# Antibody Fv variants against a gammaproteobacterial restriction endonuclease

The starting design was an antibody Fv seated across a short N-terminal helix and a nearby strand of a restriction endonuclease from Gammaproteobacteria.

Target: MMHWLRQWFKKNDKDSNWIADVSIAGLQHYRGNDLAELIKIGDELQLAQQPDNQHDAHAIVVLWHNNKIGYIPRALAKEINQQIESGVPIAAKIIDLNSVRFGRKWIKIRLSARA

Starting design: VH: QVQLPESGPRLVKPSETLSLTCSVSGESVSGRYRIWTWIRQHPGKGLEWIGNIAANGIIAYSPSLKTRLTISIDTSKNQFYLRLNSATAADTAVYYCARLGKEYDENGEELVKMSVWGQGTTVTVSS VL: DIVMTQSPLSLPVTPGEPASISCRSSQSLLDSDGKNYLDWYLQKPGQSPQLLIYLGSNRFSGVPDRFSGSGSGTYFTLKISRVEAEDVGVYYCMQIYTPLFTFGQGTKVEIK

A model of the two together, with the target as the first chain:
């Protein structure tokens, strides 16, 4: 990332909780298309560690009302796991998503540290 | 959904201050991964960048406007502002606010993009 | 200031045919991170600008795959593989290599 952007994105006192905005990896159509119409911007999500995952020991599943919808991207999963394991609770909230008209293709979430 | 409606007087007299507000809805103006932008477009002309501001206090101004220009943020109102002193007819334009943001894609790659724009507000500077 | 120069400034097209717009910068927009800090926007008649391509070649969400960005350093190209009627408007490149952003002059695409 450009040096000037890193300077402009430096942490300030008012955003100490914001970890990352991220698109969900491996987006899945669990329980058919019914879930696509129910998922909304602002919905809270659960993060579940999956240490027995055969493909990634750091895998973190993203759940919407106990339904798996995908994963935290592999490149971020290790860092997020380390924060959870150090006792930092992580909140996840949907901040953007595509229209259901074209099928669910992407969901963006915000990860933040809970107080 | 993030929205950036622009507002302010549509008619400004020459020599007066042109003042516009961008009201940010759907997220906080104070987030560290955001840069708030003013852009204008004169009638029949191309886009012209005016300035950038981040909530941590860093600001950049267009060199051609810098001597007359102030951009600011009010975190309590979740707004950012444009003030252009000593307005002339040459400042007649459509004014846009926009947002540059950092995020991560589904592969974990860092992305920066200016994907959120206001609808624009027309300001006429006329005697 | 980084000067951005677009060519052509006017591009009449026939629907179904390809279109190509170039953007040249007065200095390299390629960072040591391997990314080109160059974006493309479309402003349809009567609308706000909308993002098409960011960081040289990344298609923004919802942008049809007939749009592609390529190039590196000082020379960049936006291509439309098969122009549609909804693609008319003014196309802009913009650099964010510095905190002082600059736009190209715009390329007006219209049906001939």
């Amino acid at each position: 990332m450009m040096h000037w952007l890193r300077q402009w994105f430096k942490k300030n006192d008012k955003d100490s909780n914001w970890i990352a905005d991220v698109s969900i990896a491996g987006l899945q159509h669990y329980r058919g298309n019914d879930l696509a119409e129910l998922i909304k911007i602002g919905d809270e999500l659960q993060l579940a560690q999956q240490p027995d995952n055969q493909h990634d020991a750091h895998a973190i599943v993203v759940l919407w009302h106990n339904n798996k919808i995908g994963y935290i991207p592999r490149a971020l999963a290790k860092e997020i796991n380390q924060q959870i394991e150090s006792g930092v609770p992580i909140a996840a909230k949907i901040i953007d998503l595509n229209s259901v008209r074209f099928g669910r293709k992407w969901i963006k979430i915000r990860l933040s540290a809970r107080a | 959904q993030v929205q950036l409606p622009e507002s302010g007087p549509r008619l400004v007299k020459p020599s007066e201050t042109l003042s516009l507000t961008c009201s940010v809805s759907g997220e906080s103006v104070s987030g560290r991964y955001r840069i708030w932008t003013w852009i204008r477009q004169h009638p029949g002309k191309g886009l012209e960048w005016i300035g950038n501001i981040a909530a941590n206090g860093i600001i950049a101004y267009s060199p051609s406007l810098k001597t007359r220009l102030t951009i600011s943020i009010d975190t309590s109102k979740n707004q950012f502002y444009l003030r252009l002193n000593s307005a002339t007819a040459a400042d007649t334009a459509v004014y846009y606010c926009a947002r540059l943001g950092k995020e991560y894609d589904e592969n974990g790659e860092e992305l920066v993009k200016m994907s959120v724009w206001g609808q624009g507000t027309t300001v006429t500077v006329s005697s | 200031d980084i000067v951005m120069t677009q060519s052509p400034l006017s591009l009449p097209v026939t629907p179904g045919e390809p279109a190509s717009i170039s953007c040249r910068s007065s200095q390299s927009l390629l960072d040591s991170d391997g990314k080109n800090y160059l974006d493309w926007y479309l402003q349809k008649p009567g609308q706000s600008p909308q993002l098409l391509i960011y960081l040289g070649s990344n298609r923004f969400s919802g942008v049809p795959d007939r749009f592609s960005g390529s190039g590196s350093g000082t020379y960049f190209t936006l291509k439309i593989s098969r122009v549609e009627a909804e693609d008319v408007g003014v196309y802009y490149c913009m650099q964010i290599y510095t905190p002082l952003f600059t736009f190209g002059q715009g390329t007006k695409v219209e049906i001939k």

All structures and binding changes described here are computational predictions rather than experimental observations. Numbering is sequential along each chain; antibody residues carry VH or VL, and unprefixed residues belong to the target.

The VL loops held Met1, Met2 and Trp4, while VH CDR-H1 and CDR-H2 gathered around Trp8, Phe9 and Trp18. CDR-H3 ran alongside the strand from Ala20 to Ser23. Each mutant was compared with its parent, the best design up to that point.

## 1. VH G108Q + VL D31E

This pair was predicted to destabilize the complex. VH Gly108 in CDR-H3 had grazed Pro73 and Ala75, but glutamine found no lasting partner. VL Glu31 in CDR-L1 preserved the Met2 contact. VH Arg32 lost Asp15, an effect attributable to neither change individually.

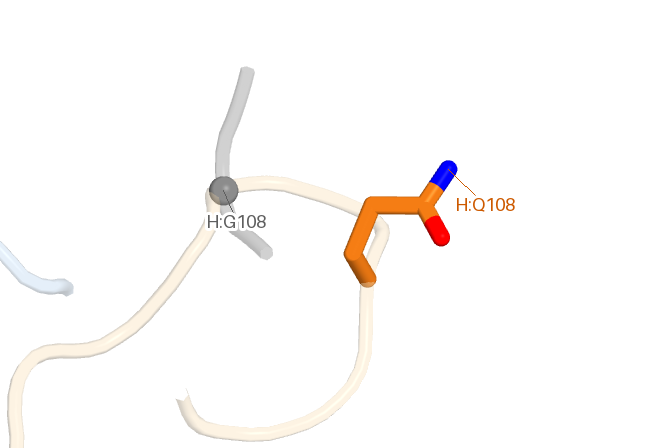
VH G108Q, with the old binder overlaid on the new pose and no target residue near enough to draw; close-ups show old side chains gray, new ones orange and target residues blue. Throughout, dashed lines are the polar contacts of just the one model drawn; the description keeps to bonds found in a majority of the models.

## 2. VH Y104K + VH V112T

A much weaker binder was expected from these CDR-H3 changes. VH Tyr104 had rested against Ala20, Val22 and Leu76, pairing its backbone with Asp21 and Ser23. Lysine kept none of this, suggesting that the ring had anchored the loop on that nonpolar patch. The more polar VH Thr112 retained Leu5 but lost Phe9, and the pose shifted.

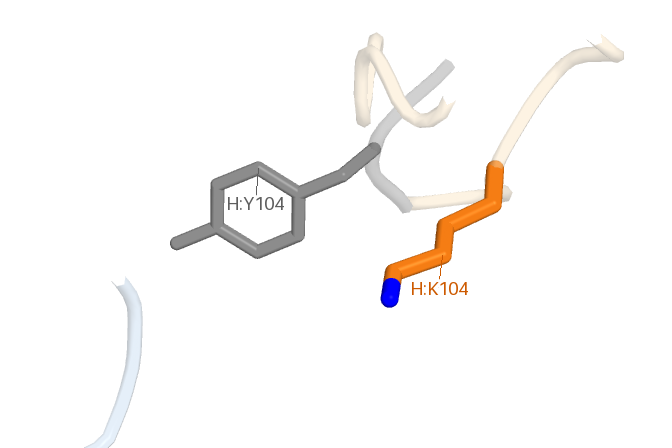
VH Y104K, overlaid on the new pose, with no target residue within drawing range.

## 3. VH Y33S + VH K102V + VH E106D

Together, these changes were predicted to destabilize the complex severely. VH Tyr33 had spanned Phe9 and Trp18, whereas the small serine reached only Phe9, plausibly weakening an aromatic cluster. VH Val102 maintained contact with Met1 and Phe9, but VH Asp106 left Ser23. The Fv moved, breaking the salt bridge between VH Glu27 and Arg110.

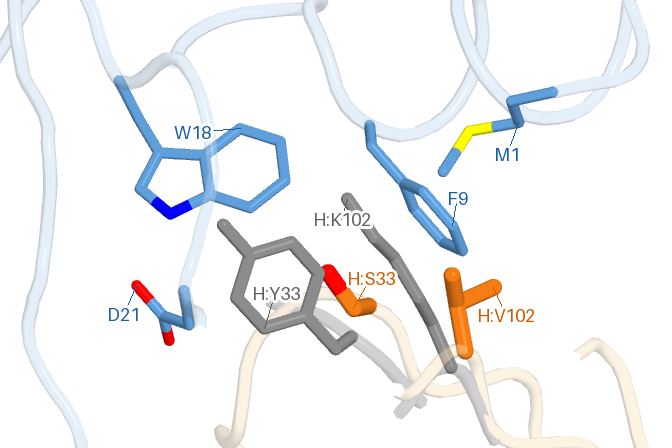
VH Y33S and VH K102V, overlaid on the new pose, with Met1, Phe9, Trp18 and Asp21.

## 4. VH I59M + VL D31T

Predicted stability was essentially unchanged, and the parent was retained. VH residue 59 in CDR-H2 only skimmed Trp8 as either isoleucine or methionine. VL Thr31 met Met2 as aspartate had, suggesting that this contact did not need a negative charge.

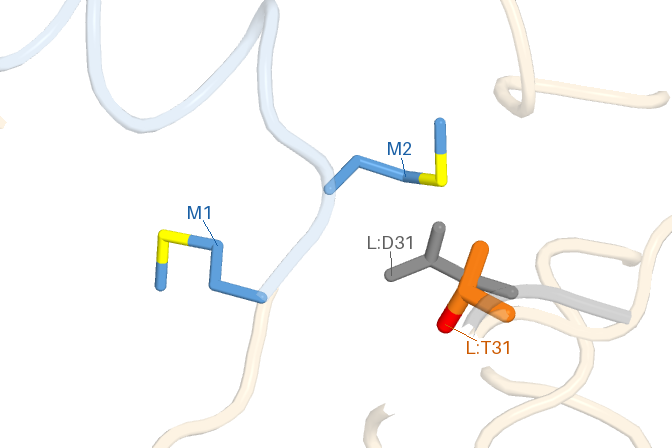
VL D31T beside Met1 and Met2.

## 5. VH R32A + VH N52L + VL Y97R

The mutant was expected to bind far more weakly. VH Arg32 had lain against Lys11 and formed hydrogen bonds with Phe9 and Asp15; alanine touched only Trp18. VH Leu52 kept Trp8, and VL Arg97 kept Met2 and the backbone bond to Trp4. Removing the arginine's network was the most visible cost, although it was not tested separately.

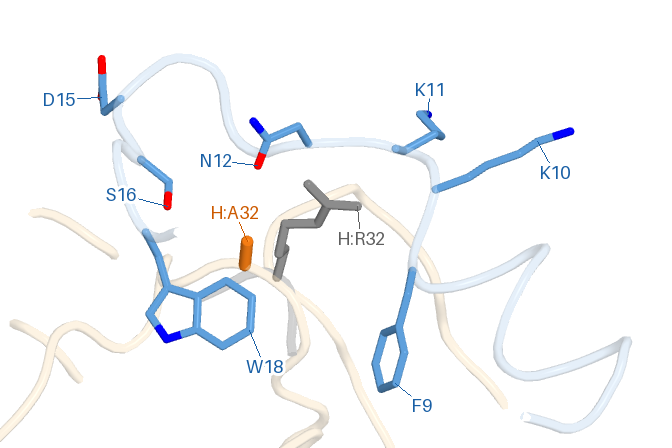
VH R32A with Phe9, Lys11, Asp15, Trp18 and neighboring residues.

## 6. VL T98K + VL F101A

These CDR-L3 changes were predicted to stabilize the complex, and the mutant became the parent. VL residue 98 remained marginal to Trp4, while alanine gave up the contact between VL Phe101 and that ring. VH Ile58 gained Gln7, but other contacts disappeared, so the contacts did not readily explain the improvement.

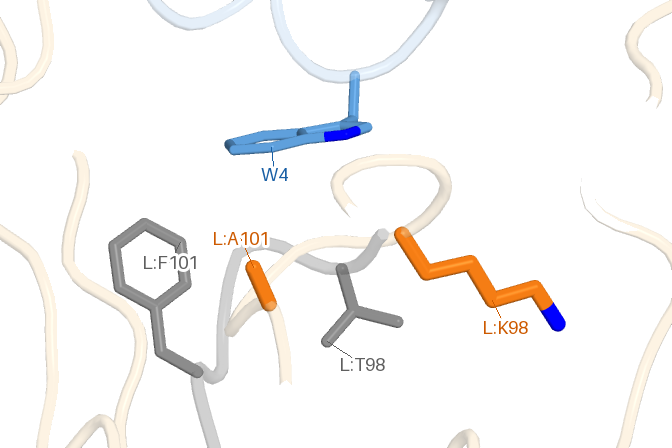
VL T98K and VL F101A near Trp4.

## 7. VH G31Y + VH A60D + VH E106N

Weaker binding was expected for this combination. VH Tyr31 reached Trp18 and Ile19, and VH Asn106 stayed against Ser23. VH Asp60 placed a charge beside Trp8, probably a poor substitute for alanine there. VH Arg34 lost Trp18 and VH Val112 lost Phe9, perhaps offsetting the tyrosine's added contact.

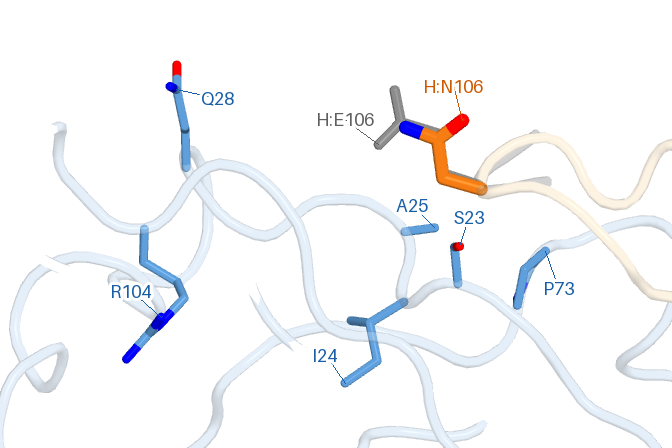
VH E106N with Ser23, Ile24, Ala25 and surrounding residues.

## 8. VH R34T + VL F60V + VL P99F

A large destabilization was predicted. VH Arg34 had contacted Trp18 and formed a salt bridge with Asp21, despite lying near the like-charged Arg110. Threonine, short and neutral, made no steady contact, which probably contributed. VL residue 60 remained unengaged, and VL Phe99 met Trp4 as proline had.

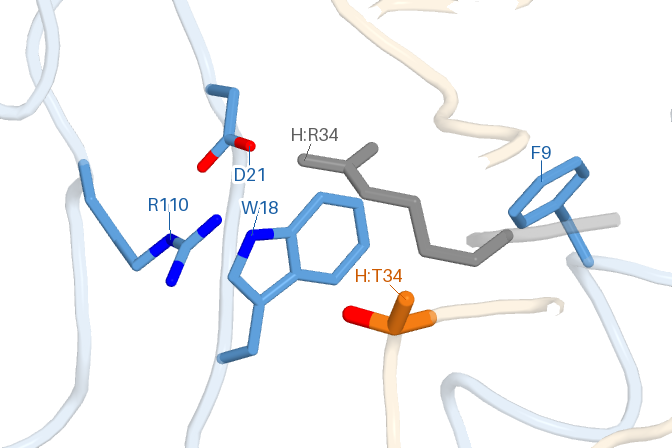
VH R34T with Phe9, Trp18, Asp21 and Arg110.

## 9. VH R34W + VH N56S

This mutant was expected to be a weaker binder. VH Trp34 exchanged the Trp18 and Asp21 contacts for a backbone bond to Asn12. VH Ser56 engaged Lys11 and Asn12 in place of the Trp8 backbone. As with threonine at VH position 34, losing arginine's reach and charge may have mattered, and the new polar contacts apparently did not compensate.

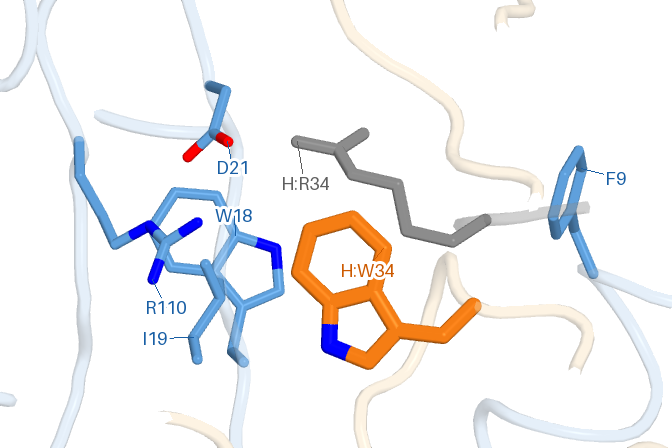
VH R34W with Phe9, Trp18, Ile19, Asp21 and Arg110.

## 10. VH I58L + VH K113N + VL D31Y

A stronger binder was expected, and these changes were carried forward into a new parent. VH Leu58 preserved the Gln7 and Trp8 contacts. VH Asn113 removed a positive charge near Lys108, plausibly easing repulsion. VL Tyr31 restored contact with Met2, which aspartate no longer held, offering methionine a broad aromatic face. VL Tyr37 also regained its bond to the Met2 backbone. The individual contributions were unresolved.

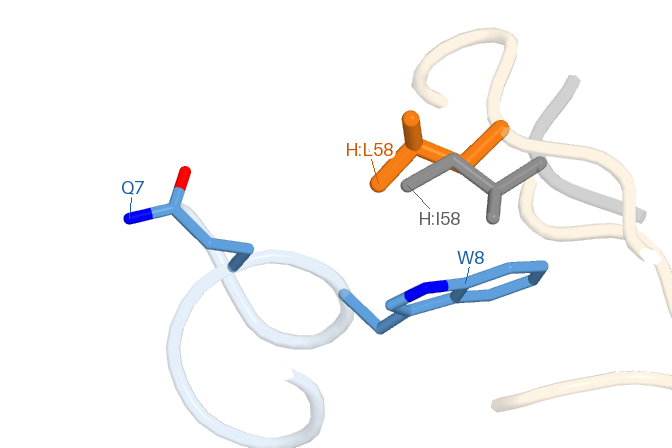
VH I58L alongside Gln7 and Trp8.

## 11. VH K102Y + VL I96A

The pair was predicted to destabilize the complex markedly. VH Tyr102 kept Phe9 but traded Met1 for Arg6. VL Ile96 had contacted Trp4 and Leu5, with a backbone bond to Trp4; alanine instead met Met1 and Met2. The smaller side chain may have failed to hold the helix in place.

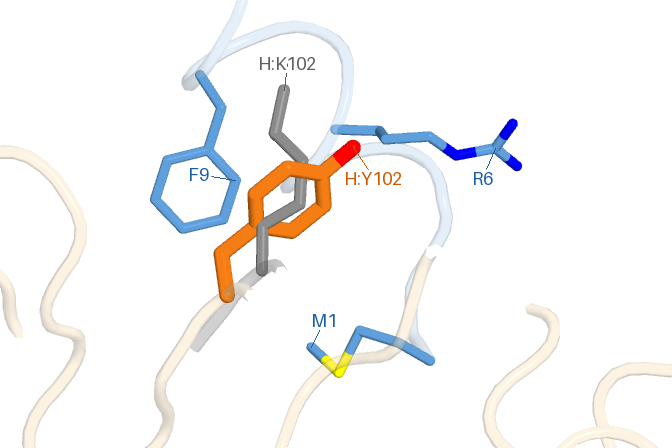
VH K102Y with Met1, Arg6 and Phe9.

## 12. VH L100G + VH S115H

Much weaker binding was expected. VH Leu100 and VH Ser115 had only brushed Phe9 and Lys108, respectively, and neither replacement engaged the target. Such faint contacts hardly explained the size of the effect. Altered support for CDR-H3 was one possibility.

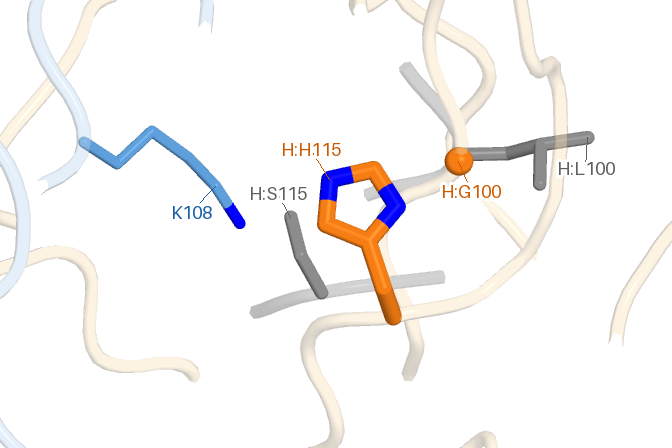
VH S115H and VH L100G with Lys108.

## 13. VH L58Y + VL Y37Q + VL F60Q

The complex was predicted to lose stability. VH Tyr58 added a hydrogen bond to Gln7. However, VL Gln37 lost the tyrosine's Met1 contact and its bond to the Met2 backbone, while VL Gln60 lost Trp106, which phenylalanine had contacted in this parent. Removing these aromatic surfaces may have outweighed the added bond.

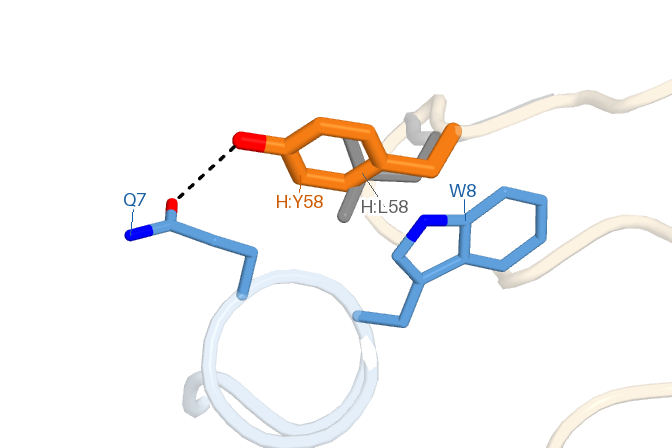
VH L58Y beside Gln7 and Trp8.

## 14. VH N107D + VL K98G

These changes were expected to yield a weaker binder. VH residue 107 stayed at the fringe of Pro73 and Ala75, and VL Gly98 gained a backbone bond to Trp4. Those contacts did not account for the decline, although VH Ser30 lost its bond to Asn12 elsewhere.

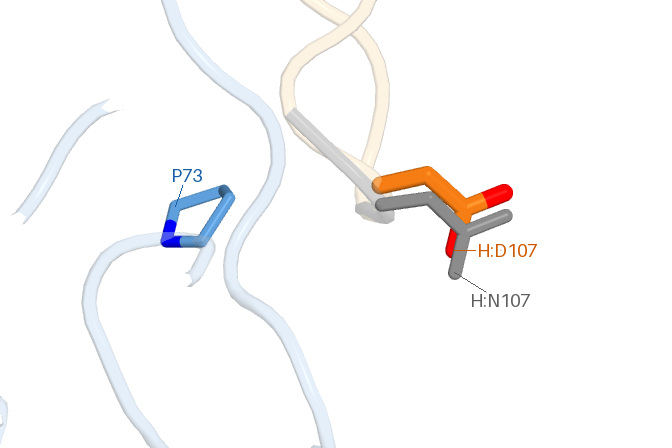
VH N107D near Pro73.

## 15. VH I35R + VL S61K

Destabilization was predicted for this mutant. VH Ile35 had contacted Trp8 and Phe9; arginine kept only Trp8 and probably suited that hydrophobic face poorly. VL Lys61 replaced a hydrogen bond to Ser23 with a salt bridge to Asp96, but approached the positive Lys108. The pose also shifted.

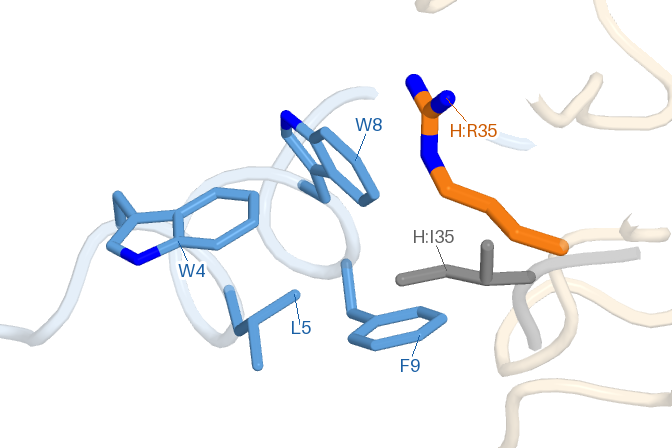
VH I35R, with Trp4, Leu5, Trp8 and Phe9.

## 16. VH G31L + VL I96A + VL K98R

The combination was expected to be a far weaker binder. VH Leu31 contacted Ile95 and lost glycine's backbone bond to Asp15, while VL Arg98 had no stable partner. VL Ala96 again relinquished Trp4 and Leu5, and the Fv repositioned. This supported a role for isoleucine, though neither alanine mutant isolated it.

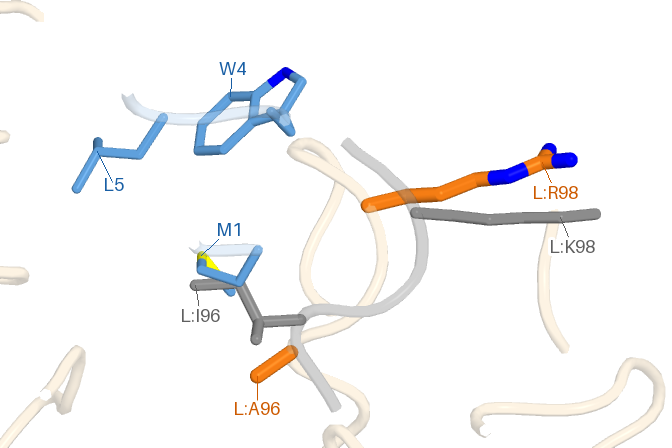
VL I96A and VL K98R with Met1, Trp4 and Leu5.

## 17. VH S30D + VH G101D + VL Y97I

These changes were predicted to destabilize the complex greatly. VH Asp30 kept the Asn12 bond and added Lys14, and VL Ile97 retained Met2 and Trp4. VH Asp101 introduced a charge on the outskirts of Phe9, possibly unfavorably. VH Arg34 lost Trp18, but the largely preserved contacts left the penalty mostly unexplained.

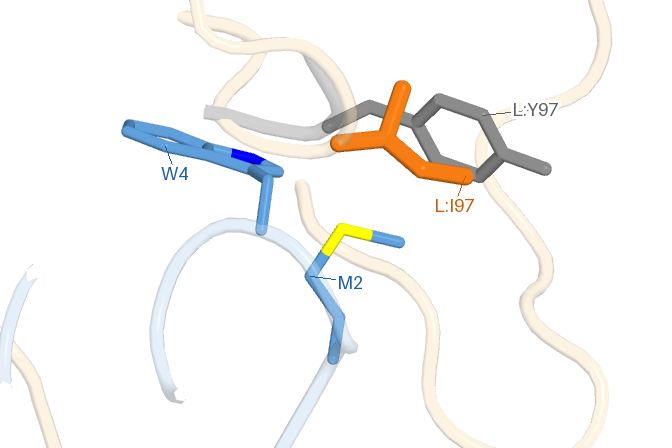
VL Y97I with Met2 and Trp4.

## Final design and target preferences

The best design was mutant 10, carrying VH I58L + VH K113N + VL D31Y + VL T98K + VL F101A. It was expected to bind much more strongly than the starting Fv, and its interface was modelled with confidence.

Final design: VH: QVQLPESGPRLVKPSETLSLTCSVSGESVSGRYRIWTWIRQHPGKGLEWIGNIAANGLIAYSPSLKTRLTISIDTSKNQFYLRLNSATAADTAVYYCARLGKEYDENGEELVNMSVWGQGTTVTVSS VL: DIVMTQSPLSLPVTPGEPASISCRSSQSLLYSDGKNYLDWYLQKPGQSPQLLIYLGSNRFSGVPDRFSGSGSGTYFTLKISRVEAEDVGVYYCMQIYKPLATFGQGTKVEIK

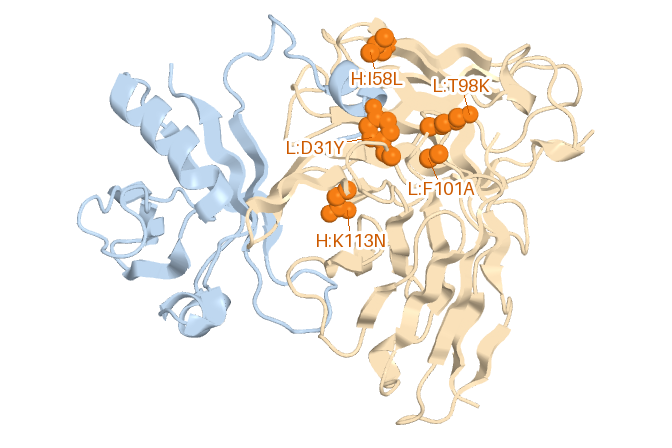
The final complex, with the target pale blue, the binder pale orange and side chains differing from the start as orange spheres.

Because every mutant combined changes, positional preferences remained inferences. The predictions favored hydrophobic side chains along the helix: VL Ile96 at Trp4 and Leu5, VH Ile35 and VH Leu58 at Trp8, and VH Val112 at Leu5 and Phe9. Aromatic rings suited Met2 (VL Tyr31 and VL Tyr37), Phe9 and Trp18 (VH Tyr33), and the Ala20, Val22 and Leu76 patch (VH Tyr104, with its backbone paired to the strand).

Around these sites, the predictions favored long arginines at VH positions 32 and 34 near Trp18, acidic VH Glu27 and VH Glu103 opposite Arg110 and Lys108, and a neutral VH residue 113. They argued against shrinking the hydrophobic anchors, adding charge against Trp8 or Phe9, enlarging VH Gly31, or bringing further positive charge toward Lys108.